Worked example: a minibinder against a bacterial pyrophosphokinase

The target is 2-amino-4-hydroxy-6-hydroxymethyldihydropteridine pyrophosphokinase from a Betaproteobacteria bacterium, an enzyme of folate synthesis. The binder is a helical minibinder of 78 residues.

Target sequence: MTPIAVEPEPHRYFVGLGANLGDRIGSLKAAVQQLKPWMIEGSLRESSFWESEAIDGPGPDYINAVIRFDCRLAPLALLDVLQGIELAFGRQRSTRNAARTLDLDLLLADDQRIEQDRLQVPHPRMHERAFVLQPLLELDPGLSIPGLGPASEWLGASNDQTCLRLTV
Starting binder sequence: NESLEAAAAFLKEQAEEMKEKGDLAENIVRAMLQILAREAGDEEGADEAFERYLENADDENDLEVLLEILEEFAEEHQ

Predicted starting complex, target first:
Amino acid sequence: MTPIAVEPEPHRYFVGLGANLGDRIGSLKAAVQQLKPWMIEGSLRESSFWESEAIDGPGPDYINAVIRFDCRLAPLALLDVLQGIELAFGRQRSTRNAARTLDLDLLLADDQRIEQDRLQVPHPRMHERAFVLQPLLELDPGLSIPGLGPASEWLGASNDQTCLRLTV
Amino acid sequence: NESLEAAAAFLKEQAEEMKEKGDLAENIVRAMLQILAREAGDEEGADEAFERYLENADDENDLEVLLEILEEFAEEHQ
């Protein structure tokens, strides 16, 4: 694989967003605005916001969404942008504990399969998470996850997870 | 190397477009420098380049300083 930070042809990306503290919807909208300069104009599609219970322990409920957009950054370069947004958001909350209120996950890059130290695509746990699969299928009901098959079949297997679409 | 030069050229083009649209900001500058430094295999160089940007820029969106640093960084790592 050629280690080029940018690509002559855009990639179609799906990115998962989540926030569980403060103005959760406002945080997700702000993150999308910070990503927009990198997107091909007109390519952005956003899911509804979804609310779910925190899976890995006690904590406030999450609001999640998925966005799809086209971008000429290579996957690792986009990861750098995503992580930079997360860090900037966390820096504004530096007087709080280590709990983060903004998660940005690279889910899919076209039909690519990437397994590197910093990046796995498809995201290794997306098929287990209703709060990813629900908004993802809202954007692309027929989506097949590379190496794993239809996302809709994996959602059926996650029936024990509470995930509710919000009308905002 | 050709991939580094291509990345620098792309980032310079994006910086110009972002400045024209009013989207160029300090977080974008930091991201561009980090992307280029990683392409060069010199991740630590990103912080130094960003400090040079801060030392020389008139404001948070100084296009000319950014373009110069992007070009110099790529030349230094040929």

The site on the target centres on W38, a large aromatic residue on a helix that also carries Q34 and P37. Beside it lie A77, D80 and V81 on another helix, the loop residues T2 to V6 near the start of the chain, and E41, R72, L73 and R118. The surface is therefore mostly nonpolar, with charged residues around it.

The starting binder meets this site with its first two helices and the loop between them. On helix 1, F10 rests against target V6 and R72, L11 against W38, and M18 against P37 and W38. In the loop, D23 touches P37. On helix 2, I28, M32 and I35 surround W38, and I35 also reaches A77. Q34 and R38 of the binder contact D80, R38 through a salt bridge, although it also sits near the like-charged R118. E39 lies against I4 and A5 and hydrogen-bonds to the backbone of A5.

These structures and outcomes are all computed, with each design judged on its predicted binding interface, and none has been measured. Each mutant below is compared with the baseline, the best design so far; at first, that is the starting binder.

The first mutant combines M18I on helix 1 with E39N on helix 2, and it ranks far worse. M18 covers P37 and W38 in the baseline, while I18 has no steady contact with the target. N39 gives up I4 and A5 and hydrogen-bonds to target Q34 instead, in a binder that now sits differently. Isoleucine's shorter side chain may not reach as methionine does, but the two edits are not separated. The baseline stays.

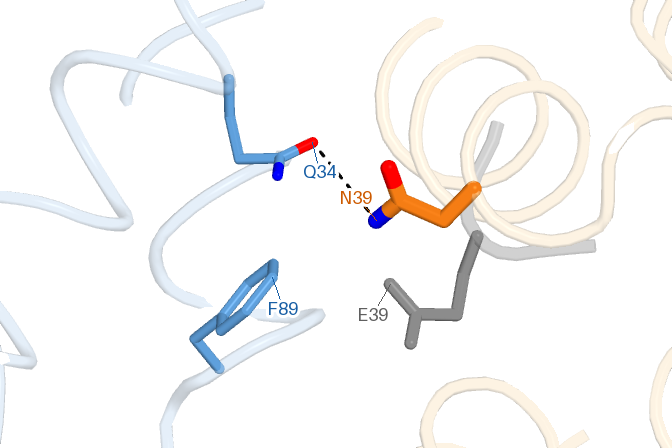
Close-up of E39N, old side chain gray, new one orange and target residues Q34 and F89 blue, with the old binder laid onto the new pose. Here and below, any dashes link polar atoms that lie close in one sampled model; the discussion ignores those that don't recur across predictions.

Next come M18P and N27D. Together they are predicted to be severely damaging, and the starting binder remains the baseline. The model finds no reliable placement for this mutant, so its new contacts cannot be read. What is at stake is M18's packing against P37 and W38; N27 only grazes target Q34. Proline tends to break a helix, which could be the main trouble here.

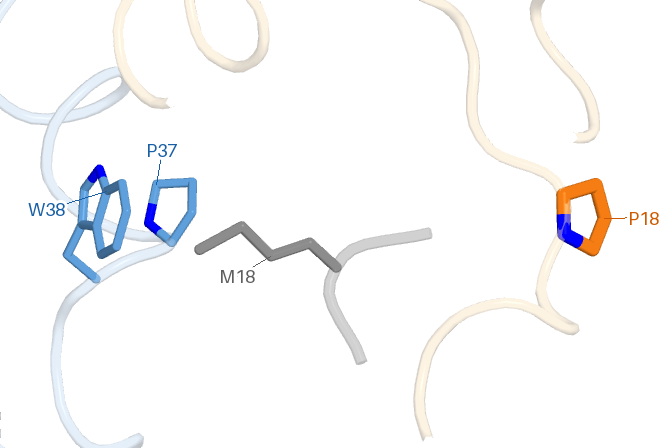
Close-up of M18P beside target residues P37 and W38, with the mutant laid onto the earlier design's pose.

A25N, in the loop, is paired with E39A on helix 2. This mutant ranks better and becomes the new baseline. N25, like A25 before it, has no steady target contact. A39 loses the hydrogen bond to A5 and keeps only slight contact with T2, P3 and A5, while I28 loses W38. The contacts alone do not explain a gain. One possible reason is that a charged glutamate is poorly suited to lying against nonpolar I4 and A5.

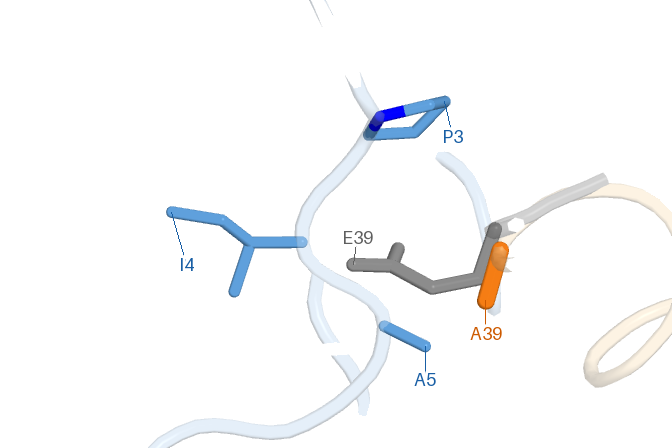
Close-up of E39A beside target residues P3, I4 and A5.

F10Y and Q14L both fall on helix 1. The pair is predicted to be advantageous, and the baseline moves forward again to include it. Y10 keeps the contacts of F10, with V6 and R72. Q14 only skims P37, whereas L14 packs against W38. Around it, I28 regains W38, A31 joins it there and I35 adds L73, while L11 slips to a marginal contact. A nonpolar leucine plausibly suits the face of W38 better than a polar glutamine, though the share owed to each edit is unknown.

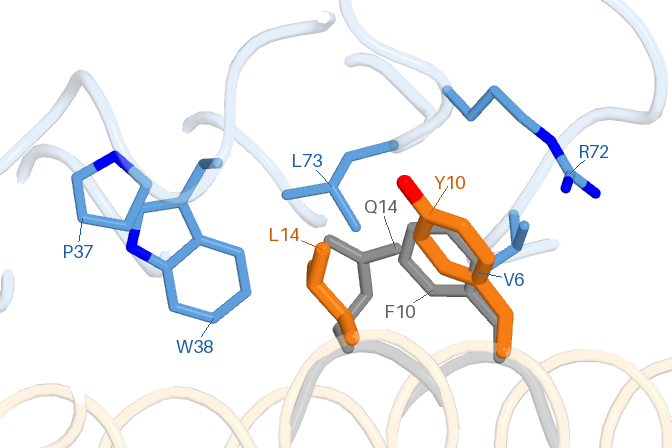
Close-up of F10Y and Q14L beside target residues V6, P37, W38, R72 and L73.

I35K and R38Y change two neighbouring contact points on helix 2. The modelled interaction becomes much weaker, and the baseline is kept. In that baseline I35 sits among W38, L73 and A77, and R38 forms the salt bridge with D80. The mutant has no dependable predicted pose. The likely problem is a mismatch of character: lysine brings charge to a nonpolar pocket, and tyrosine cannot replace arginine's charge opposite D80.

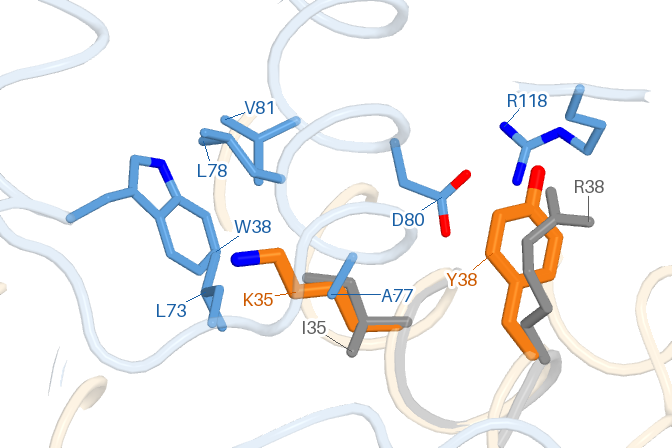
Close-up of I35K and R38Y beside target residues W38, L73, A77, L78, D80, V81 and R118, with the mutant laid onto the earlier design's pose.

Y10F, which restores the original phenylalanine, is tried with L11K. The result is a large predicted loss, so neither edit is kept. Y10 contacts V6 and R72 in the baseline and L11 lightly touches W38; the mutant's own contacts are too uncertain to describe. Since phenylalanine served at position 10 in earlier baselines, suspicion falls on the lysine, whose charge suits a nonpolar neighbourhood poorly. No mutant here tests that alone.

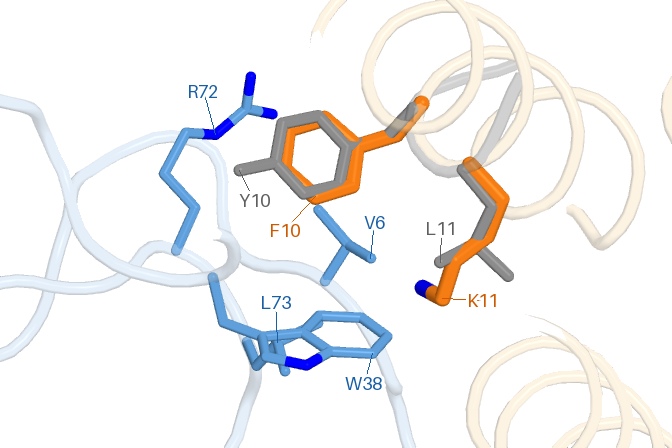
Close-up of Y10F and L11K beside target residues V6, W38, R72 and L73, with the mutant laid onto the earlier design's pose.

Y10W enlarges the aromatic ring on helix 1, and R30Q removes a charge on helix 2. This mutant is expected to be a weaker binder, and the baseline stands. W10 holds V6 and R72 and even adds L73. R30 sits near the like-charged R91 of the target, and Q30 touches R91 only slightly. Neither change in contacts accounts for the loss, a reminder that more contact does not guarantee a better ranking.

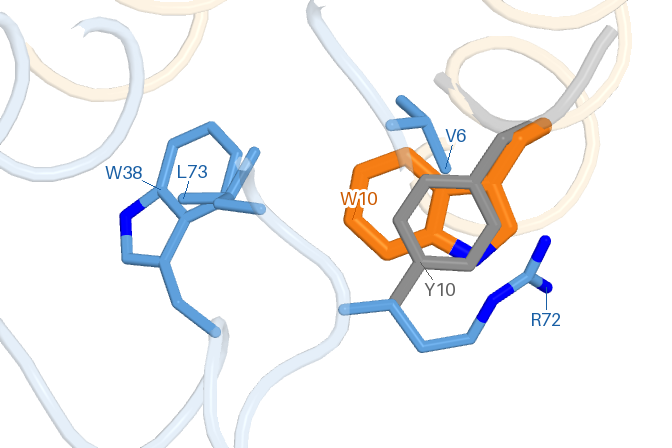
Close-up of Y10W beside target residues V6, W38, R72 and L73.

K21Y, near the end of helix 1, is joined by I28V on helix 2. The two rank far worse together, and the baseline is unchanged. K21 forms a salt bridge with target E41, but Y21 makes no steady contact. V28 still packs against W38 but loses P37. Tyrosine lacks the positive charge that pairs with E41, and valine is a little shorter than isoleucine; either could contribute.

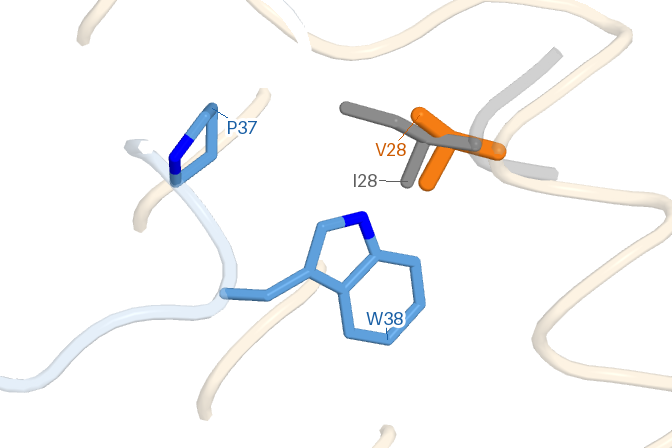
Close-up of I28V beside target residues P37 and W38.

A7Q and K21N are both on helix 1. They bring a predicted loss, and the baseline is retained. The loss comes despite new contacts: Q7 packs on V6 and hydrogen-bonds to the backbone of A5 and V6, E2 reaches P8, and L11 reaches V6. Against these stands the missing salt bridge, since N21 has no steady contact. Neutral asparagine cannot replace lysine's charge opposite E41, which may outweigh what is gained.

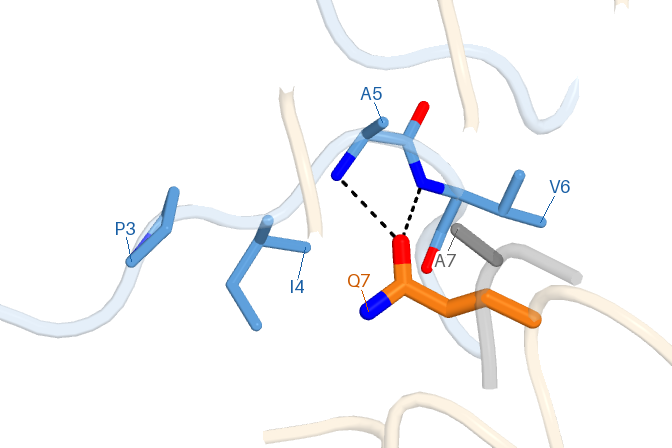
Close-up of A7Q beside target residues P3, I4, A5 and V6.

S3A and A39S are small exchanges near the target's first residues. They are predicted to be tolerated, with no real change in ranking, and the baseline is kept. A3 touches P3 and I4 as lightly as S3 does. S39 swaps slight contacts with T2, P3 and A5 for a hydrogen bond to the backbone of P3. Both serine and alanine are small, which may be why the site accepts either.

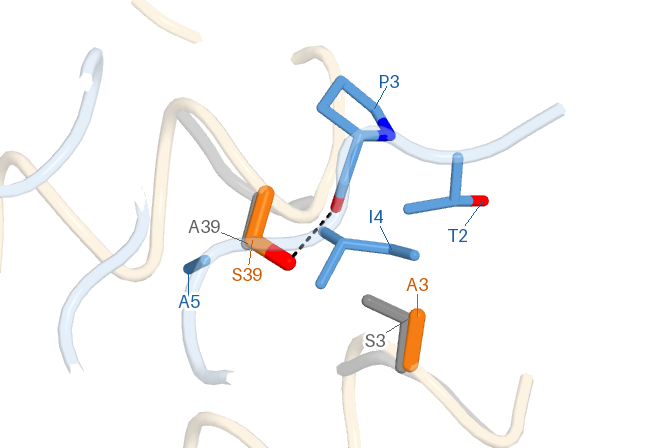
Close-up of A39S and S3A beside target residues T2, P3, I4 and A5.

R30F and A40V place larger nonpolar side chains where R30 and A40 stood on helix 2. The ranking barely moves, so the baseline continues. F30 leaves the neighbourhood of R91 without finding a steady contact, and V40 loses a slight touch on T2. Elsewhere A7 gains V6, while K21 loses its salt bridge with E41. Relief from the like charges of R30 and R91 may offset some of what is lost.

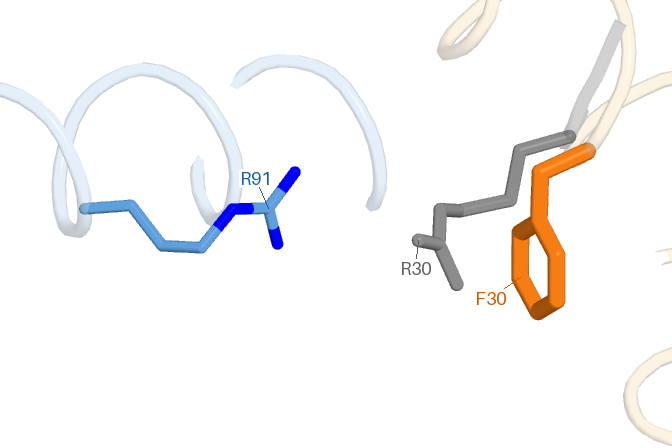
Close-up of R30F beside target residue R91.

L14F and A31G alter both helices where they face W38. The mutant is predicted to be strongly damaging, and the baseline holds. F14 packs on P37 as well as W38, but G31 barely meets W38. M18 loses W38, D23 loses P37 and K21 loses E41, despite new contacts from S3 to the backbone of P3 and from R38 to L76 and A77. The larger phenylalanine may crowd its neighbours, although the glycine could share the blame.

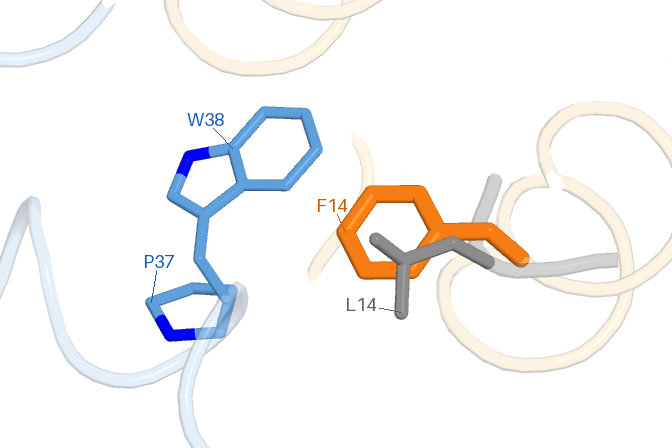
Close-up of L14F beside target residues P37 and W38.

I28R and Q34L exchange polarity in opposite directions on helix 2. The pair is tolerated, with a ranking about equal to the baseline, which is not replaced. R28 keeps P37 and W38 and adds a hydrogen bond to target Q34. L34 still packs against D80, as the binder's Q34 does. Arginine's long side chain has a nonpolar stretch as well as a charged end, which could explain why it fits here.

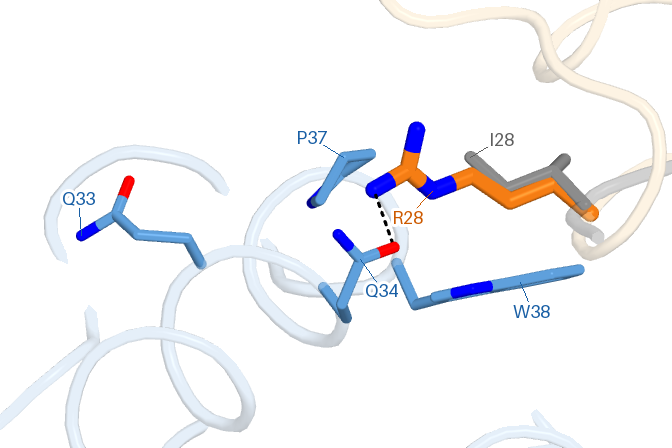
Close-up of I28R beside target residues Q33, Q34, P37 and W38.

S3L and I35F both introduce more bulk. This mutant ranks far worse, and the baseline is unaltered. S3 only brushes P3 and I4, while I35 sits among W38, L73 and A77. With no trustworthy pose for the mutant, its contacts remain unknown. Phenylalanine may be too large for the space that isoleucine fills, but leucine at position 3 is not ruled out as a cause.

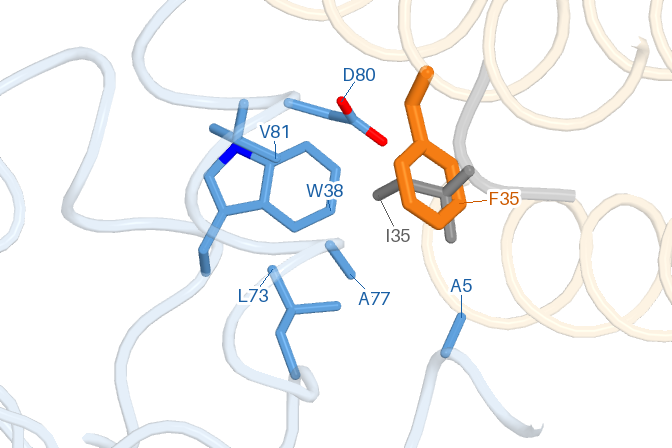
Close-up of I35F beside target residues A5, W38, L73, A77, D80 and V81.

M32R and A39Q put longer polar side chains on helix 2. The modelled interaction weakens greatly, and the baseline is not replaced. M32 packs against W38, and A39 lightly touches T2, P3 and A5. The prediction again gives no firm pose. A charged arginine is a doubtful substitute for methionine against W38, though the effect of glutamine is not separated from it.

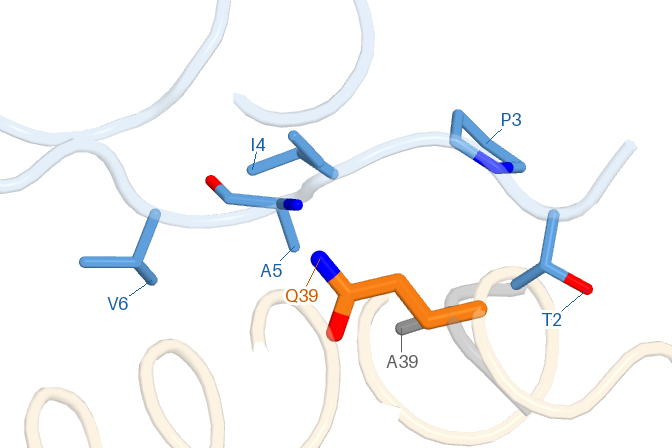
Close-up of A39Q beside target residues T2, P3, I4, A5 and V6, with the mutant laid onto the earlier design's pose.

The best design overall is the baseline set by F10Y and Q14L, which also carries A25N and E39A. It is predicted to be a stronger binder than the starting design.

Best binder sequence: NESLEAAAAYLKELAEEMKEKGDLNENIVRAMLQILARAAGDEEGADEAFERYLENADDENDLEVLLEILEEFAEEHQ

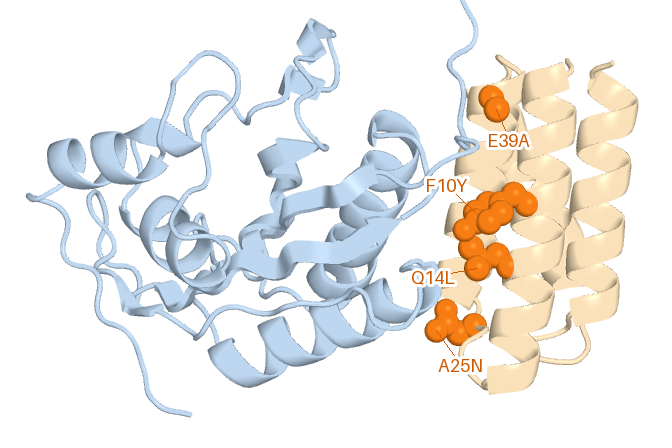
The whole complex, with the target pale blue, the binder pale orange and the side chains that differ from the start shown as orange spheres.

The predictions favor a binder that surrounds target W38 with fitted, mainly nonpolar side chains: L14, M18, I28, A31, M32 and I35. Position 28 is the more flexible of these, since arginine is tolerated there. At position 10, an aromatic residue suits V6 and R72; tyrosine is in the best design, and the larger tryptophan appears only in a weaker pair. Near T2 to A5, position 39 favors a small residue, alanine or serine.

Charge is best placed opposite its partner. R38 facing D80 is worth keeping, though its loss is tested only alongside I35K. K21 facing E41 also looks useful, but the mutant with R30F and A40V loses that salt bridge without a clear penalty. R30, close to R91, does not appear essential.

The changes to avoid are proline within helix 1 at position 18, lysine at positions 11 and 35, arginine at position 32, and poorly fitting bulk at positions 14 and 35. Each of these was tried with a second edit, so they are cautions to test singly, not settled rules.